User: The target is a translation initiation inhibitor from Gammaproteobacteria: MLRHYNEPTLGIPSFPGSHLVMDDHYIYLSGLTAADLPDGAALLGDIRAETHQIMEYLSRLLAHAECTLDDSVRVDVHLTDLALQADFDAVYARWFSAPFYPTRTCTVSPQLAGGASVEVTLMARRPQQR

The starting design is a 93-residue minibinder: NKRKEKILKILSEVLKNADKNDDKEQEKYEIMLKELVESDDEQRYHELARATFKMKKAEKGLKAGDYSKSEYETLKNEFEFAEKRLIRYEKSQ

What does the site look like?

Reply: It includes the target's helical residues His52, Glu56, Ala63, Asp70, Asp71, Arg94 and Trp95, and loops at Glu66 to Thr68, Phe96 to Phe100 and Pro127 to Gln129. All structures and outcomes here are computed, not measured. Each mutant is built from and compared with the incumbent, the best design so far. Initially that is the starting design, which has no reliable placement on the target.

User: What do K54I and E71M do together?

Reply: They are expected to reduce affinity. Binder helices 3 and 4 each trade a charge for a hydrophobic side chain. Neither design docks convincingly, so contacts cannot explain the loss.

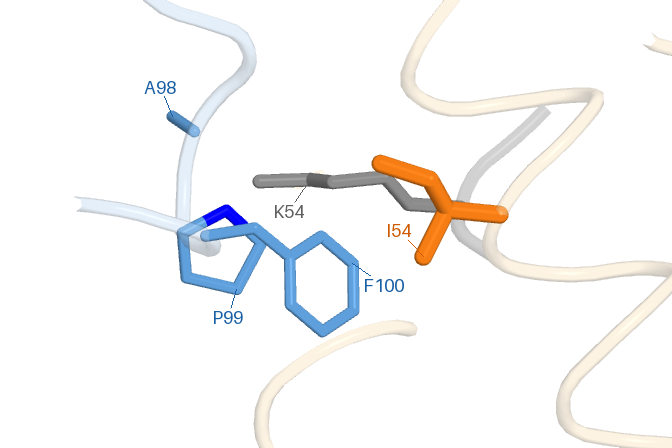
K54I near target Ala98, Pro99 and Phe100, with the old binder overlaid on the new pose, the old side chain gray, the new orange and target residues blue. Throughout, dashed lines are the polar contacts of just the one model drawn; the text follows the consensus of the predictions, so the two can differ.

User: And E71N?

Reply: It is expected to hurt. Asparagine shortens this helix 4 side chain and removes its charge, but with placement still uncertain, either change could be responsible.

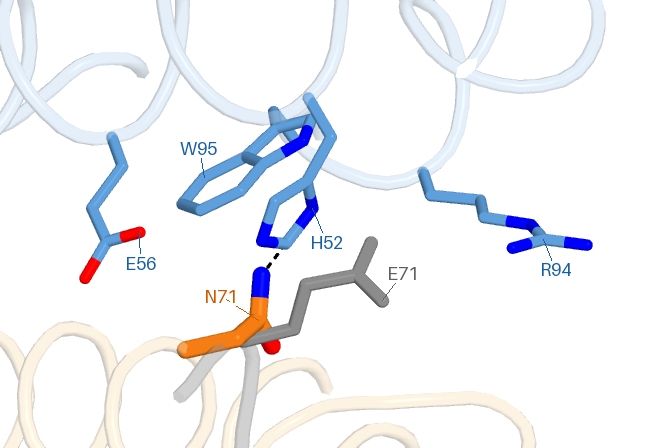
E71N with target His52, Glu56, Arg94 and Trp95.

User: How does R50N fare?

Reply: The modelled interface deteriorates. A long, positive side chain on binder helix 3 becomes a short, neutral one, with no dependable contacts to compare.

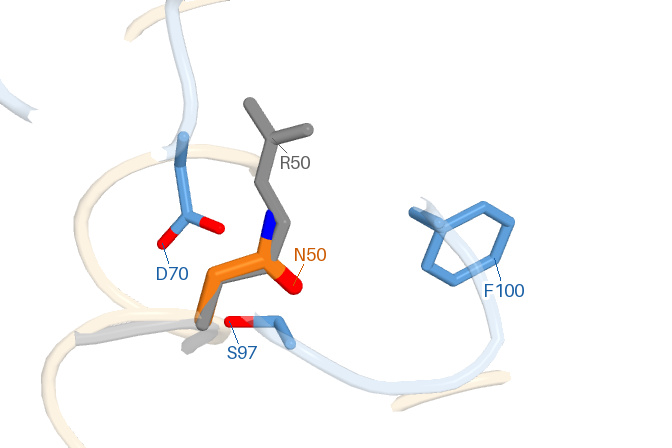
R50N with target Asp70, Ser97 and Phe100.

User: What about R50P?

Reply: This too is expected to reduce affinity, and docking stays unresolved. Proline can disrupt a helix, but since asparagine also hurts, losing arginine may be the common cause.

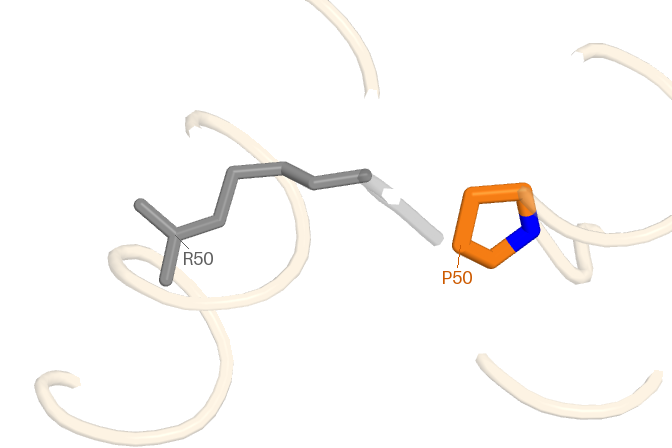
R50P, with the old binder overlaid on the new pose.

User: What happens with T74H and R85Y?

Reply: The pair is expected to hurt. Both put rings on binder helix 4, and without a credible binding geometry, neither can be singled out.

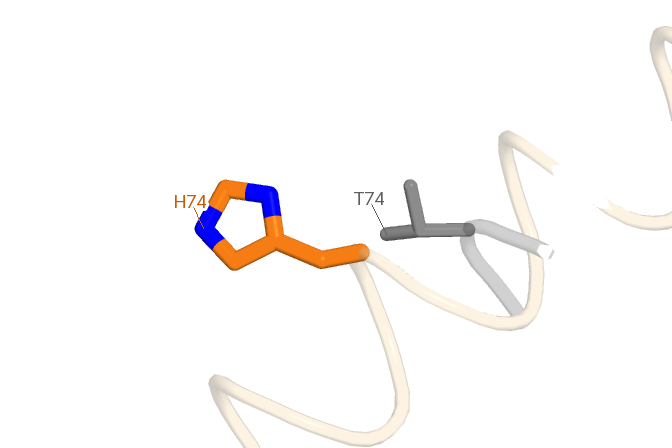
T74H, with the old binder superimposed on the new pose.

User: And E30R with R85E?

Reply: The modelled interface deteriorates. These reversals on binder helices 2 and 4 preserve net charge, so the location of each side chain presumably matters. The contacts remain unknown.

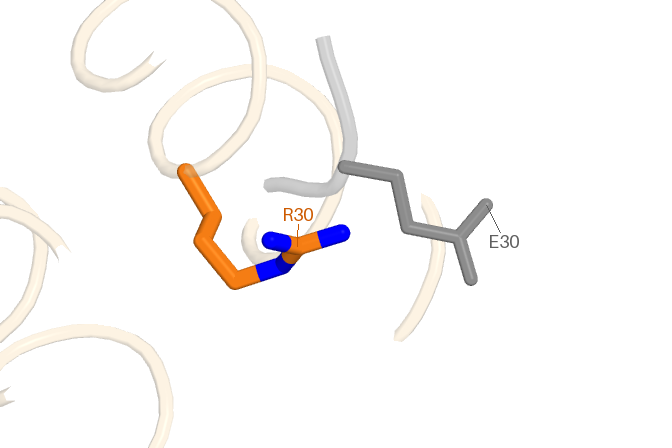
E30R, with the old binder aligned to the new pose.

User: How about V37S with R85H?

Reply: Together they are expected to reduce affinity. A binder loop loses a hydrophobic residue and helix 4 loses a reliable positive charge, but the complex is too uncertain to show which matters.

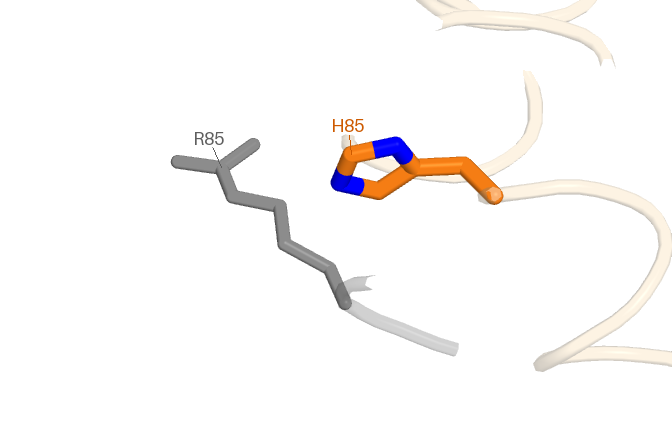
R85H, with the old binder overlaid on the new pose.

User: What does R85V do alone?

Reply: It is expected to hurt, again without a settled placement. Every mutant replacing binder Arg85 has fared worse, and this single substitution suggests that the arginine itself is useful.

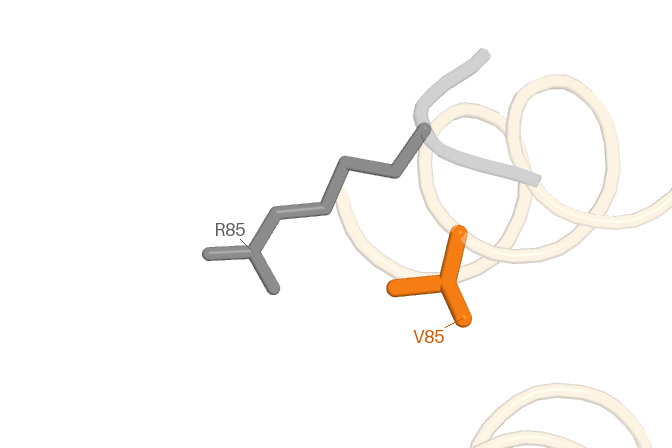
R85V, with the old binder superimposed on the new pose.

User: And K54I alone?

Reply: The modelled interface deteriorates. Replacing this helix 3 lysine is therefore unfavorable even without E71M, though no trustworthy contacts show why.

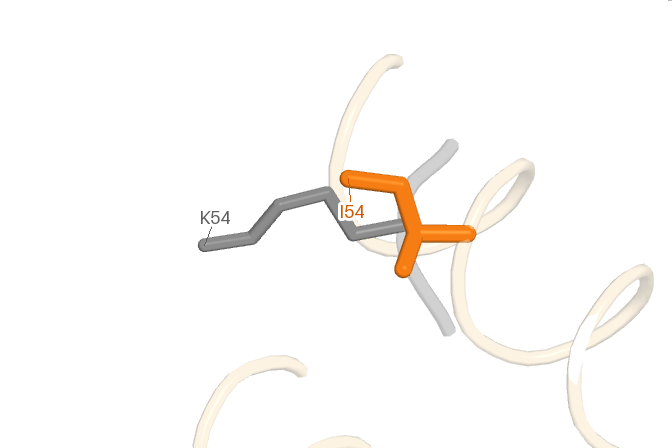
K54I, with the old binder aligned to the new pose.

User: What about T74F?

Reply: This substitution is expected to reduce affinity, leaving the starting design as the incumbent. Together with the histidine mutant, it hints that rings suit binder position 74 poorly, although uncertain docking makes that tentative.

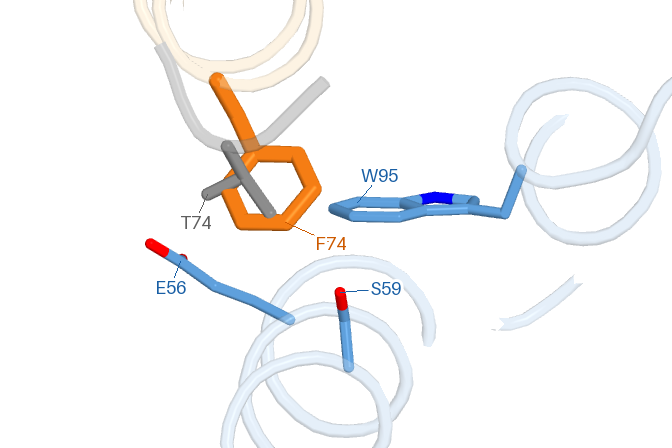
T74F with target Glu56, Ser59 and Trp95.

User: How does F81I fare?

Reply: It is expected to enhance affinity greatly, and this mutant becomes the incumbent. With Phe81 the binder has no reliable placement, whereas now it docks with Ile81, on helix 4, against target Ala63, Glu66 and Thr68. A compact, branched side chain plausibly fits this patch better than a broad ring, letting the rest of the helix settle.

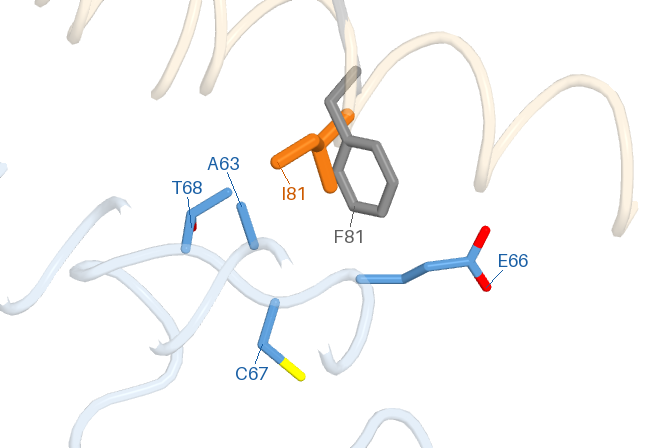
F81I with target Ala63, Glu66, Cys67 and Thr68.

User: What does E71Q do on that background?

Reply: Predicted affinity is essentially unchanged, so Glu71 stays. This binder glutamate forms a hydrogen bond with target His52 and a salt bridge with Arg94, and rests against His52 and Trp95. Glutamine keeps only the packing. Reach may thus matter more than charge, which would fit the loss with the shorter asparagine, although that comparison uses the starting design.

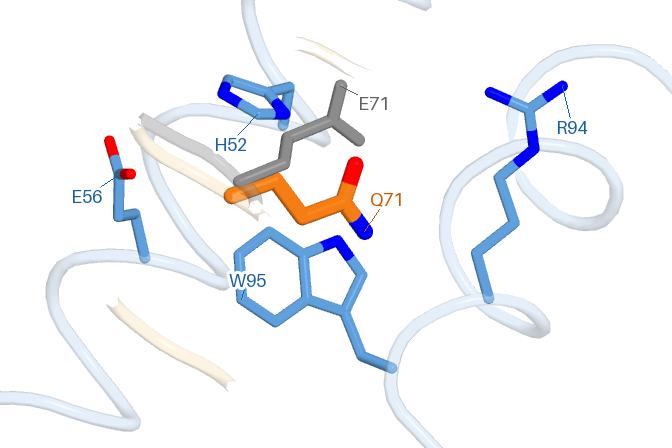
E71Q with target His52, Glu56, Arg94 and Trp95.

User: And S68K?

Reply: The modelled interface holds about level, and the incumbent stands. Ser68, in a binder loop, only grazes target Glu56, and lysine finds no lasting partner. An opposite charge nearby does not guarantee a salt bridge.

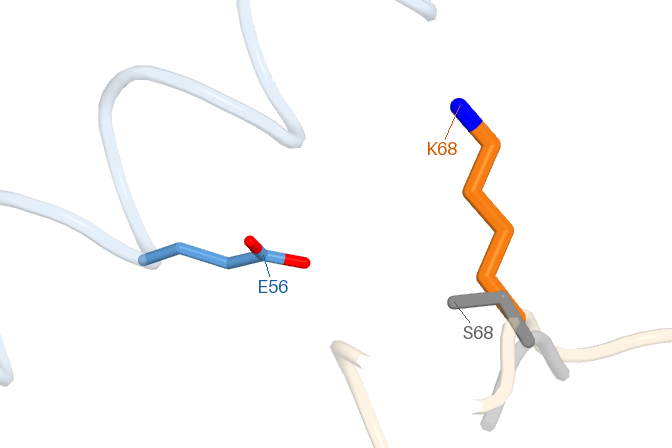
S68K with target Glu56.

User: What about L75F?

Reply: It is expected neither to help nor to hurt, and is not kept. Both side chains lie against target Trp95 from helix 4, while binder Glu78 loses its packing with target Leu69 in the mutant. Leucine apparently supplies enough hydrophobic surface already.

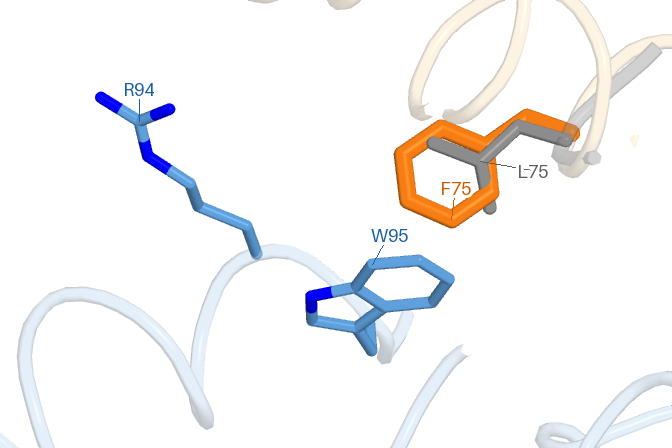
L75F with target Arg94 and Trp95.

User: What happens with E30L?

Reply: The modelled interface improves markedly, and E30L joins F81I in the incumbent. Glu30, on binder helix 2, has no persistent target contact, but leucine settles against target Phe100. Binder Glu27 also gains contact with target Ala98, and binder Ile31 with Pro99 and Phe100. Replacing a carboxylate with hydrocarbon probably lets the helix approach this nonpolar loop.

That seems to outweigh two losses: the hydrogen bond from binder Arg44 to the backbone of target Gln128, and the packing of binder Glu71 against target Trp95.

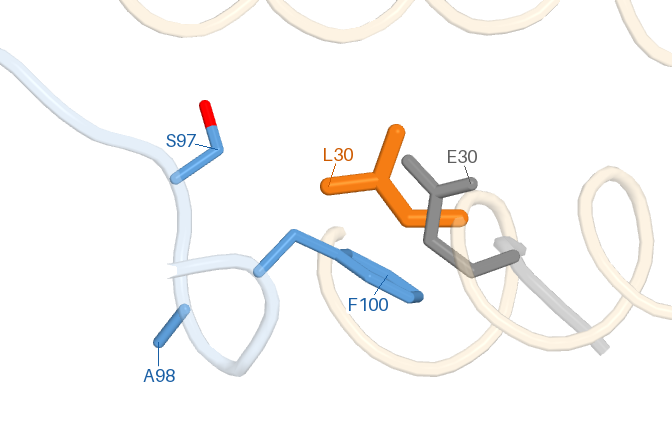
E30L with target Ser97, Ala98 and Phe100.

User: How about K34D with E47L?

Reply: The pair is expected to help, and both are carried forward. On binder helix 3, Glu47 sits near the similarly charged target Asp71, whereas leucine lies against target Asp70. On helix 2, position 34 touches target Phe100 as either lysine or aspartate, and binder Glu27 gains contact with target Pro99. Relief of repulsion at position 47 is a plausible explanation, but neither substitution appears alone, so the credit cannot be divided.

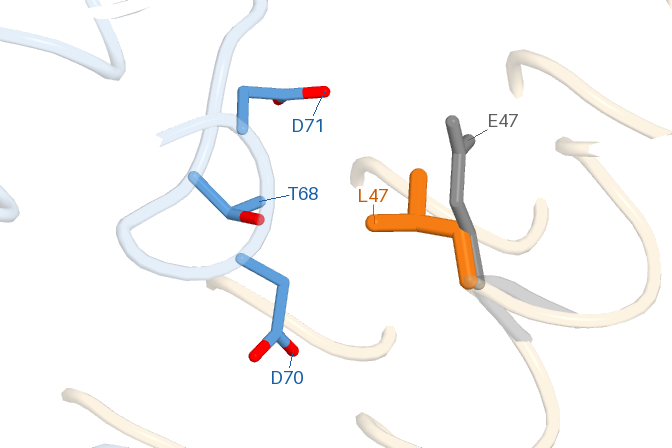
E47L with target Thr68, Asp70 and Asp71.

User: And R88W?

Reply: Expected affinity stays about the same, so the incumbent keeps Arg88. This helix 4 arginine forms a salt bridge with target Glu66, while tryptophan merely brushes target Gln129. The bridge may contribute little, as is common when charges are exposed to water.

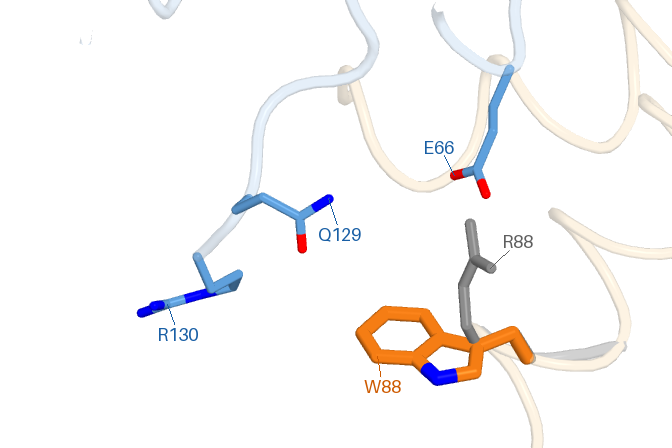
R88W with target Glu66, Gln129 and Arg130.

User: Which design comes out best overall?

Reply: It is the one carrying E30L, K34D, E47L and F81I: NKRKEKILKILSEVLKNADKNDDKEQEKYLIMLDELVESDDEQRYHLLARATFKMKKAEKGLKAGDYSKSEYETLKNEFEIAEKRLIRYEKSQ

Its interface is confidently modelled, and its predicted binding is far better than that of the starting design.

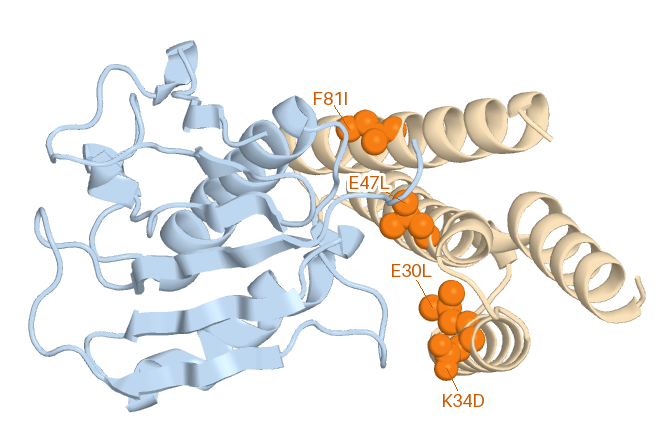
The whole final complex, with the target pale blue, the binder pale orange and side chains that differ from the start as orange spheres.

User: What does this target want from a binder?

Reply: The predictions most clearly favor aliphatic side chains at two patches: binder Ile81 against target Ala63, Glu66 and Thr68, and binder Leu30, supported by Ile31, against the loop bearing target Pro99 and Phe100.

Around the target's acidic Asp70 and Asp71, they favor keeping long, positive side chains. In the final model, binder Lys54 forms a salt bridge with Asp70, binder Arg85 forms one with Asp71, and binder Arg50 lies along target Asp70 and Ser97. These contacts may explain why replacing those residues hurts the starting design. Neutral Leu47 is also favored over glutamate here, at least alongside Asp34.

Beside target Trp95, the predictions favor threonine at binder position 74 and accept leucine or phenylalanine at 75. Position 71 takes glutamate or glutamine, while 68 and 88 tolerate the substitutions tried. They argue against rings at 74 and 81, glutamate at 30, a shortened side chain at 71, and giving up the basic residues at 50, 54 and 85.